# Reading a nanobody interface on a HicA family toxin

The surface covered by this nanobody lies on an archaeal HicA family toxin from a type II toxin-antitoxin system. It spans several helical stretches and neighboring loops, mixing hydrophobic, polar and charged side chains. Every structure and outcome here comes from computation, not from experiment.

Target: MSRLVPLNYGKVIKALSKIGYVVNHQRGSHLVMYPENKDKYVSLFRNRNPEYMVVVPAHKPIGRGMVRTIISEIALSVEEFSQLL

Starting nanobody: QVQLQESGGGLVQAGGSLRLSCAASGSISSALAAGWYRQAPGKQRELVAAIRSSGITNYANSVKGRFTISRDNAANTVYLQMNSLKPEDTAVYYCNVLLLSADTPAQSYWGQGTQVTVSS

Co-folded model of the target and the binder:
């Protein structure tokens, strides 16, 4: 089982980009990401529409609790997210 | 780079069963997800079933309870068990895997498809 650790926001953005999220804009210290090319990634998502935005704090690091929250918003397991790192 | 080959399609009477296999030329143990899609003439390709690296499965509403996706990592093969087949299941079925890449978005790989025809 992979365990979550604090992560610099650049690593989180890179991981999310591997499954089609792109930074749309920044609001203060937060990066707003939206999915792109949703048809390519439909096999990863259950009942969730990949149109949901994800907000990533521009922190070095992002704490474990916030990383867990981001993971839950994209409906991945910790193990699946860890594969993206 | 992986190549996928589907097999197990054919002609079957309504109510029958088929098992589709998707053999990969290389390891799929690192796949984020694998899935079966289908496309009937004049229709858009649709996801039928998916299995994620976690083992979580997802099915189209039209096939829930009748189709089961599974995979065998040792054999580099993904399966679709299709029971209680209906004429509306008639389509070309395609296997897809979504593989991780180190520095680029995950790469999607497709097989050439296998025809499933369900007669009344």
């Amino acid at each position: 089982m992979s365990r979550l650790v604090p992560l610099n926001y650049g690593k989180v953005i890179k991981a999310l980009s591997k499954i089609g999220y792109v930074v749309n804009h920044q609001r203060g210290s937060h990066l707003v990401m939206y999915p792109e090319n949703k048809d390519k990634y439909v096999s990863l998502f259950r009942n969730r529409n990949p149109e949901y935005m994800v907000v990533v704090p521009a922190h070095k690091p992002i704490g474990r609790g916030m990383v867990r929250t981001i993971i839950s918003e994209i409906a991945l397991s910790v193990e699946e997210f860890s594969q993206l790192l | 780079q992986v190549q996928l080959q589907e097999s197990g399609g054919g002609l079957v009477q309504a109510g029958g069963s088929l098992r589709l296999s998707c053999a990969a030329s290389g390891s799929i143990s690192s796949a984020l997800a694998a899935g079966w899609y289908r496309q009937a003439p004049g229709k858009q390709r649709e996801l039928v079933a998916a299995i994620r690296s976690s083992g979580i499965t997802n099915y189209a509403n039209s096939v829930k309870g009748r189709f089961t996706i599974s995979r065998d990592n040792a054999a580099n093969t993904v399966y679709l068990q299709m029971n209680s087949l209906k004429p509306e299941d008639t389509a070309v079925y395609y296997c897809n895997v979504l593989l991780l890449s180190a520095d680029t978005p995950a790469q999607s790989y497709w097989g050439q498809g296998t025809q499933v025809t369900v007669s009344s």

Numbering is sequential along each chain, without an antibody scheme. Initially, the binder's CDR1 loop lies against target Ser43, Leu44, Gln83 and Leu84. CDR2 reaches target Leu44, Arg46, Glu80 and Gln83, while CDR3 extends toward target Lys18, Lys40 and Tyr41. Each variant mutates the running best, at first the starting nanobody, and is compared with it.

## A33Y and R52K

This pair is predicted to destabilize the complex greatly. In CDR1, Ala33 packs against target Ser43 and Leu44. In CDR2, Arg52 forms a salt bridge with target Glu80 and hydrogen bonds to the backbone of target Leu44 and Ala75. The variant has no reliable pose, so crowding by tyrosine is only a possible explanation.

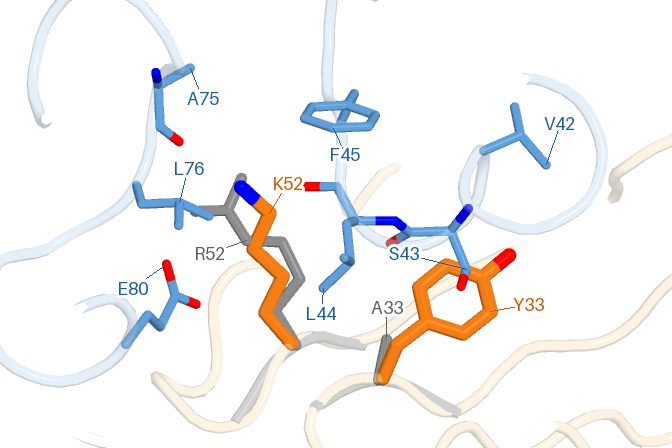
R52K and A33Y laid onto the earlier pose near target Ser43, Leu44 and Glu80, with old side chains gray, new ones orange and target residues blue. Only one of the repeated predictions is pictured each time, with dashes for its possible hydrogen bonds; some don't hold up in repeat predictions, and the text doesn't count them.

## R52F, S53K and N58E

These CDR2 mutations are predicted to be strongly destabilizing, and the binder's placement becomes uncertain. Phenylalanine cannot supply Arg52's salt bridge. The other mutations replace Ser53, hydrogen bonded to target Gln83, and Asn58, hydrogen bonded to the backbone of target Phe45.

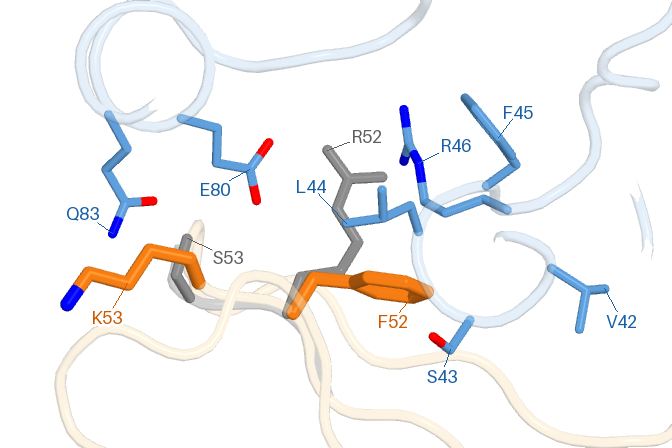
R52F and S53K laid onto the earlier pose near target Leu44, Glu80 and Gln83.

## R52Y, N58P and P105S

Severe destabilization is predicted, with no dependable binding geometry. Tyrosine lacks Arg52's charge, and proline lacks Asn58's hydrogen-bonding amide. Pro105 in CDR3 only grazes the target, although replacing it could alter the loop's shape.

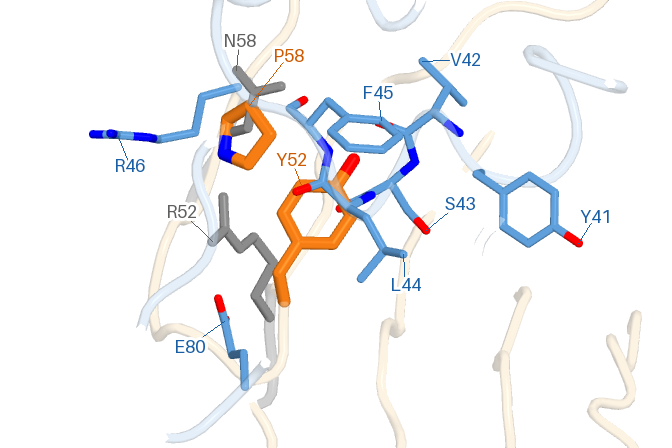
R52Y and N58P laid onto the earlier pose near target Leu44, Arg46 and Glu80.

## L32F, R52E and A102W

Together these are predicted to destabilize the complex sharply, leaving the pose unresolved. Glutamate at 52 would face the like charge of target Glu80. Larger rings also replace Leu32, which rests on target Leu44, Gln83 and Leu84, and Ala102, whose backbone hydrogen bonds to target Lys18.

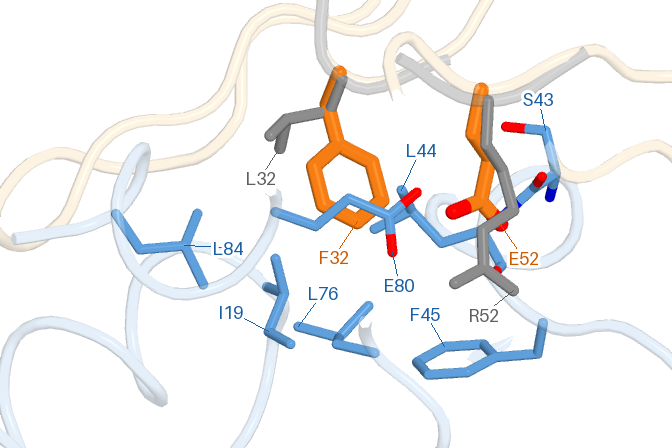
R52E and L32F laid onto the earlier pose near target Leu44, Glu80 and Leu84.

## A33P and Q107H

The complex is predicted to be far less stable. Pro33 touches target Leu44 and Glu80 instead of Ser43 and Leu44, and the binder's Leu32 loses target Gln83 and Leu84. Proline may distort CDR1, and new contacts elsewhere in CDR3 apparently do not compensate. Position 107 has little contact as either residue.

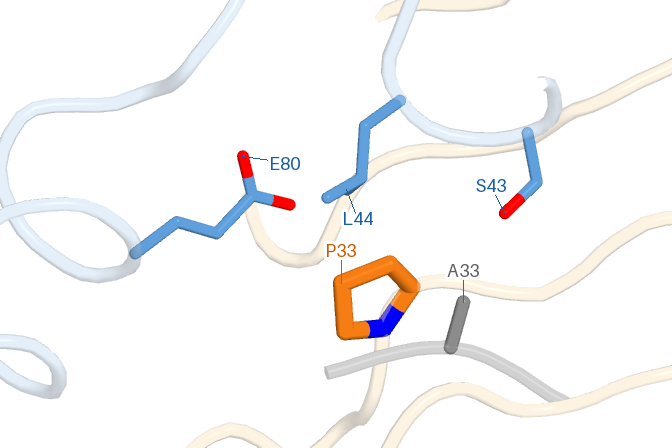
A33P with target Ser43, Leu44 and Glu80.

## R52Q and A106F

This variant is predicted to destabilize the complex heavily and yields no trustworthy pose. Glutamine can hydrogen bond but cannot replace Arg52's charge. Ala106 in CDR3 binds target Lys18 and Lys40 through its backbone, an arrangement that a bulky ring might disturb.

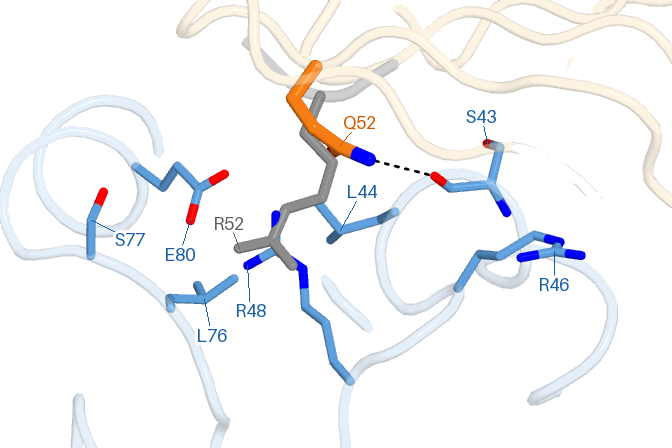
R52Q near target Leu44, Arg46 and Glu80.

## S30N, L100V and S108E

This combination is predicted to stabilize the complex and becomes the running best. In CDR1, Asn30 gains a backbone hydrogen bond to target Gln83. In CDR3, the shorter Val100 adds target Leu84 to its Gln83 contact, while Glu108 and Ala106 shift from target Lys40 to Tyr41. CDR3 may be better seated, but no single mutation can take the credit.

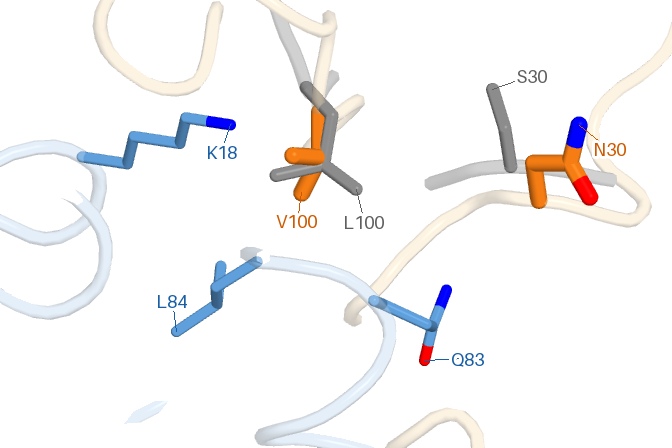
L100V and S30N with target Lys18, Gln83 and Leu84.

## A33T and E108M

Here the prediction is destabilization. Thr33 adds a hydrogen bond to target Ser43, but Met108 packs on target Lys40 instead of Tyr41, and the binder's Ala106 loses its hydrogen bond to that tyrosine. A new bond need not outweigh changes elsewhere.

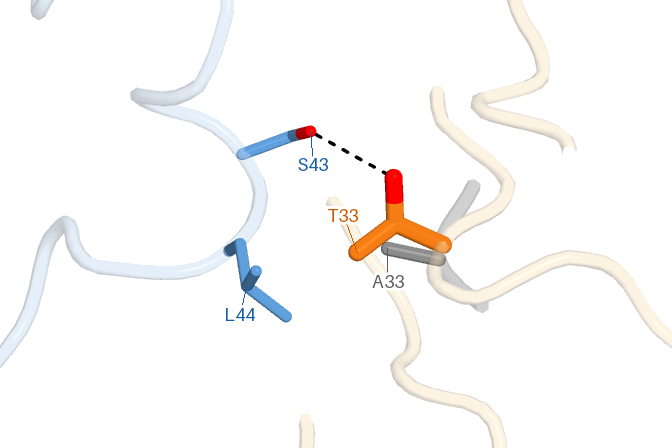
A33T with target Ser43 and Leu44.

## L32A, V100S and T104S

A large loss of stability is predicted, and no clear pose emerges. Leu32 packs on target Leu44, Glu80 and Gln83, and Val100 on target Gln83 and Leu84, so trimming both plausibly removes needed hydrophobic surface. Thr104 in CDR3 is peripheral.

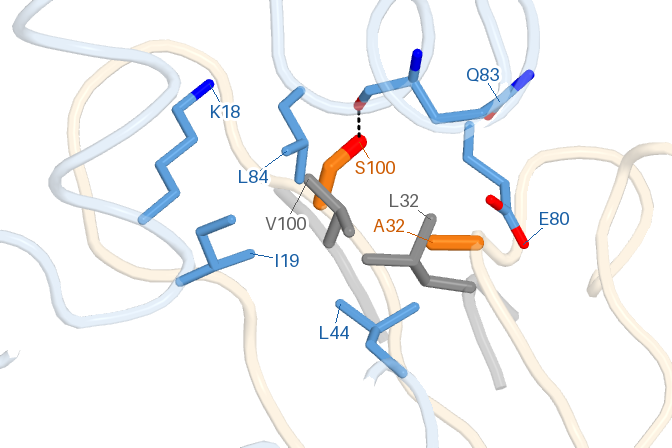
L32A and V100S near target Leu44, Gln83 and Leu84.

## A31K and A102M

These mutations are predicted to destabilize the complex substantially. Position 31 in CDR1 only brushes target Gln83, before and after. Met102 loses alanine's backbone hydrogen bond to target Lys18, and the binder's Asn30 loses its bond to target Gln83. Longer side chains may displace both loops.

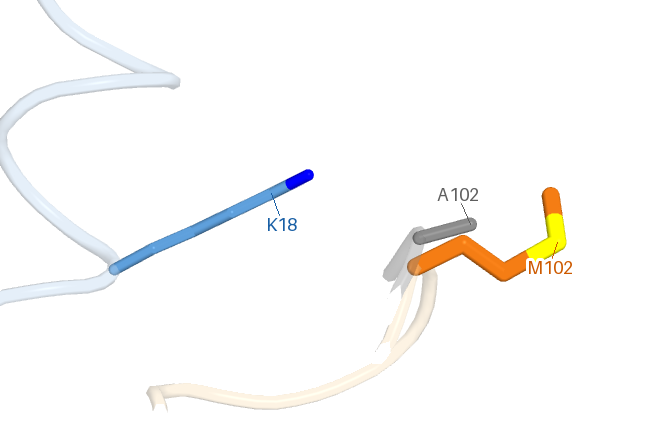
A102M with target Lys18.

## R52I and S54N

The predicted effect is strongly destabilizing. Ile52 still packs on target Leu44 but gives up the Glu80 salt bridge and both hydrogen bonds to target backbone. Nearby in CDR2, Asn54 keeps a side-chain bond to target Glu80 but loses serine's backbone bond. Hydrophobic packing seems a poor substitute for this polar network.

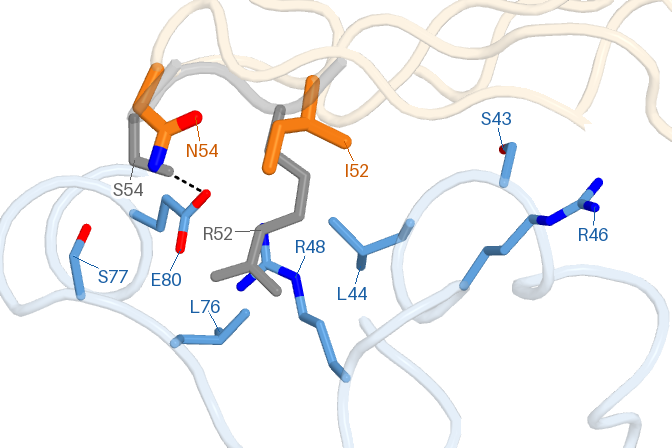
R52I and S54N near target Leu44, Arg46 and Glu80.

## N30D and S54A

Predicted stability is essentially unchanged, and the running best stands. Asp30 keeps the backbone hydrogen bond to target Gln83. Ala54 loses the hydroxyl bond to target Glu80 but retains the backbone bond and packing, suggesting that the hydroxyl is dispensable here.

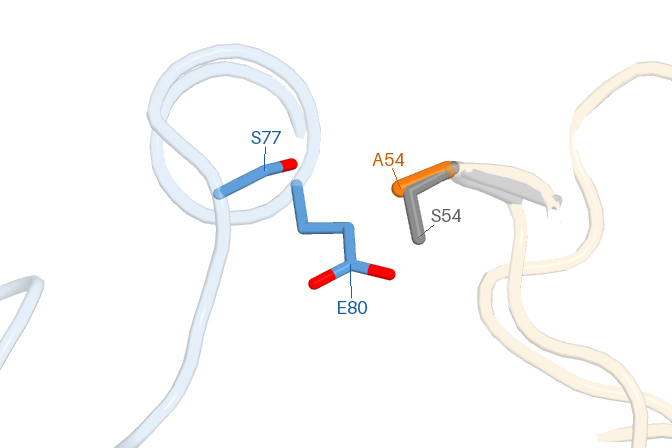
S54A with target Ser77 and Glu80.

## R52K and V100L

This pair is predicted to destabilize the complex. Lys52 preserves the salt bridge to target Glu80, but loses the bond to target Ala75 and sits near the positive target Arg46. Leu100 exchanges target Leu84 for Lys18. Either change could contribute.

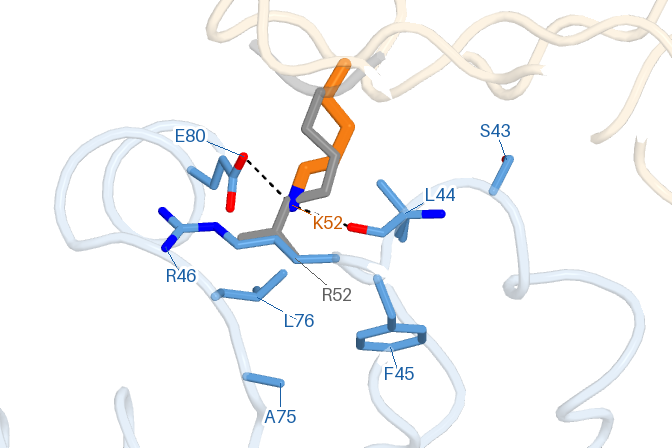
R52K near target Leu44, Arg46, Ala75 and Glu80.

## V100L, T104S and E108S

Destabilization is predicted for this set. Leu100 loses target Leu84, Ser108 returns to target Lys40, and the binder's Ala106 loses its hydrogen bond to target Tyr41. Ser104 remains marginal. CDR3 largely reverts to its starting contacts, which may explain the loss.

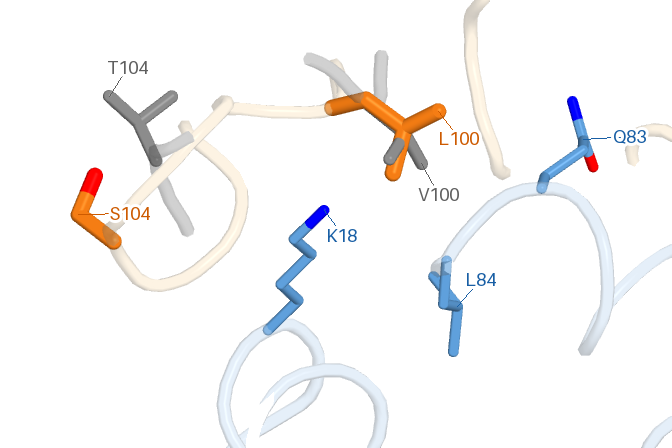
V100L and T104S with target Lys18, Gln83 and Leu84.

## A102L and E108V

The complex is predicted to lose stability. Leu102 keeps the backbone bond to target Lys18, but Val108 and the binder's Ala106 move from target Tyr41 to Lys40. Methionine, serine and valine at 108 all accompany this shift, suggesting that glutamate helps position the loop.

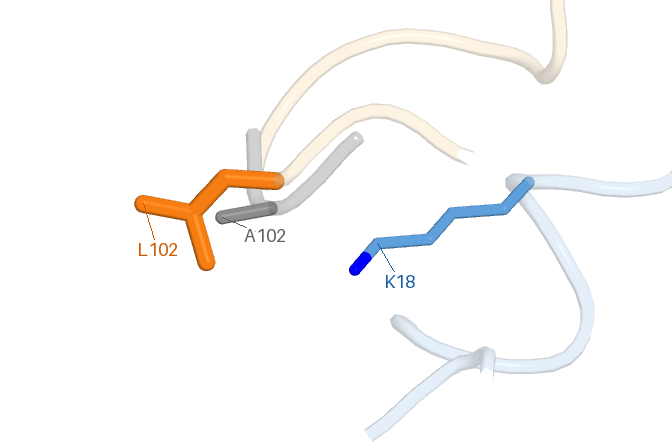
A102L with target Lys18.

## S53L and T104G

These mutations are predicted to stabilize the complex and are carried into the running best. Leu53 trades serine's hydrogen bond to target Gln83 for packing along target Glu79, Glu80 and Gln83. Polar side chains have nonpolar stems that leucine can cover, a plausible source of the gain. Gly104 scarcely meets target Lys18, though an effect on loop shape remains possible.

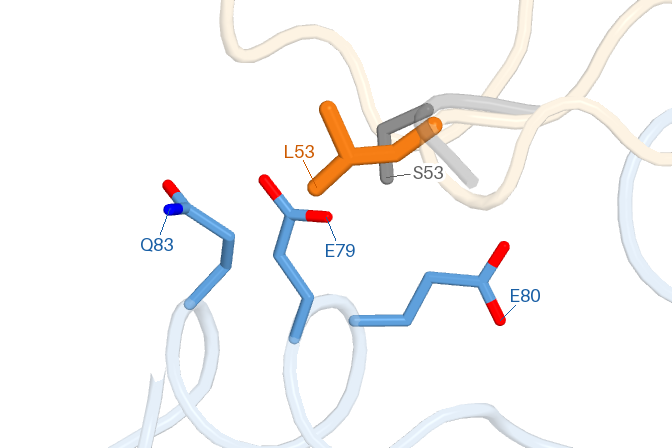
S53L with target Glu79, Glu80 and Gln83.

## A50R and S54T

Marked destabilization is predicted, and the binder cannot be placed with confidence. Ala50 in CDR2 lies against target Ser43, where arginine may not fit. Threonine adds a branch at 54, whose backbone and hydroxyl both bond to target Glu80 in the running best.

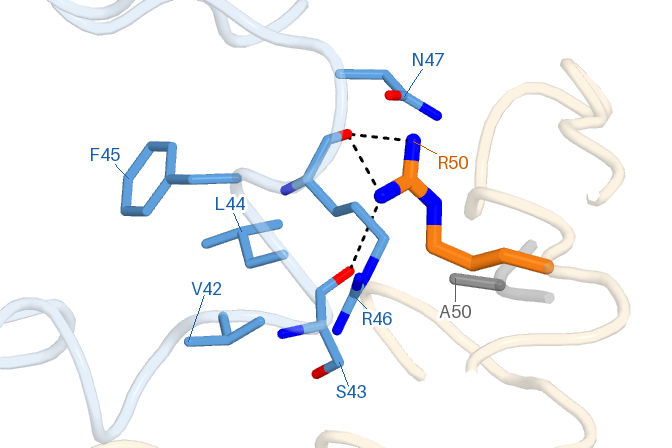
A50R near target Val42, Ser43 and Arg46.

## A33I and N58R

This variant is predicted to be much less stable. Arg58 gives up asparagine's packing on target Arg46 and hydrogen bond to target Asn47, perhaps through charge repulsion. Ile33 still touches target Ser43, but the binder's Leu32 loses target Leu44 and Gln83.

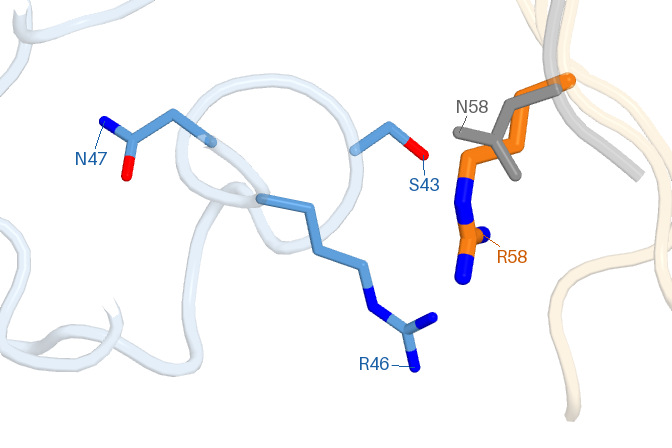
N58R with target Ser43, Arg46 and Asn47.

## L32F, G104F and A106V

The trio is predicted to destabilize the complex greatly. Phe32 reaches target Ile19, Leu76 and Leu84 but leaves Gln83, and the binder's Ala33 loses target Ser43. Val106 lacks the hydrogen bond to target Tyr41, while Phe104 hardly touches the target. These contacts do not fully explain so large a loss.

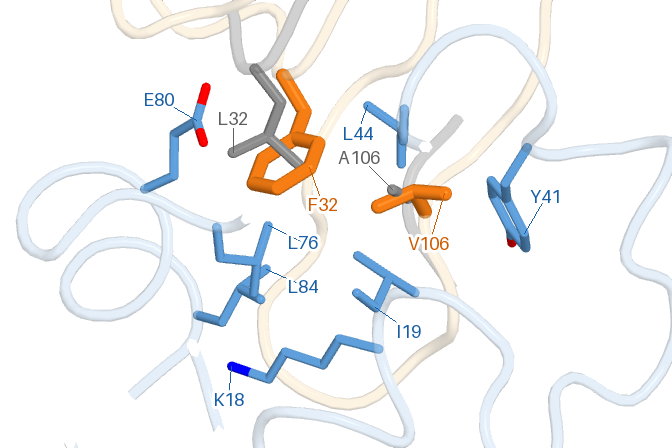
L32F and A106V near target Lys18, Ile19, Tyr41, Leu44 and Leu84.

## What this target wants

The overall best carries S30N, S53L, L100V, T104G and S108E. It has a confidently modelled interface and is predicted to form a far more stable complex than the starting nanobody.

Final nanobody: QVQLQESGGGLVQAGGSLRLSCAASGSISNALAAGWYRQAPGKQRELVAAIRLSGITNYANSVKGRFTISRDNAANTVYLQMNSLKPEDTAVYYCNVLLVSADGPAQEYWGQGTQVTVSS

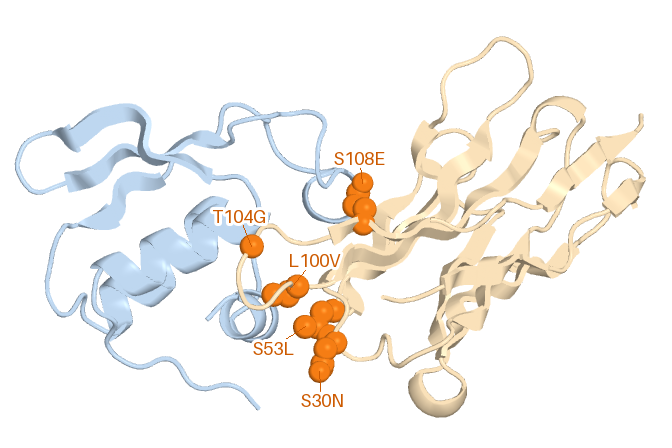
The whole final complex, with the target pale blue, the binder pale orange and side chains that differ from the start as orange spheres.

Most mutations are tested in groups, so individual preferences are inferences. The predictions favor arginine at binder position 52, pairing with target Glu80 and bonding to the Ala75 backbone. Around it they favor moderate hydrophobic side chains: Leu32 on target Leu44, Leu53 along target Glu79, Glu80 and Gln83, and Val100 on target Gln83 and Leu84.

They also favor alanine at binder positions 33 and 50, facing target Ser43, a small residue at 54, and Asn58 beside target Arg46 and Asn47. In CDR3, Ala102 and Ala106 supply backbone bonds to target Lys18, and Glu108 accompanies Ala106's contact with target Tyr41. The changes to avoid, by these predictions, are replacing Arg52 or Glu108, enlarging the close-set alanines, putting an aromatic ring at 32, and stripping hydrophobic bulk from 32 and 100 together.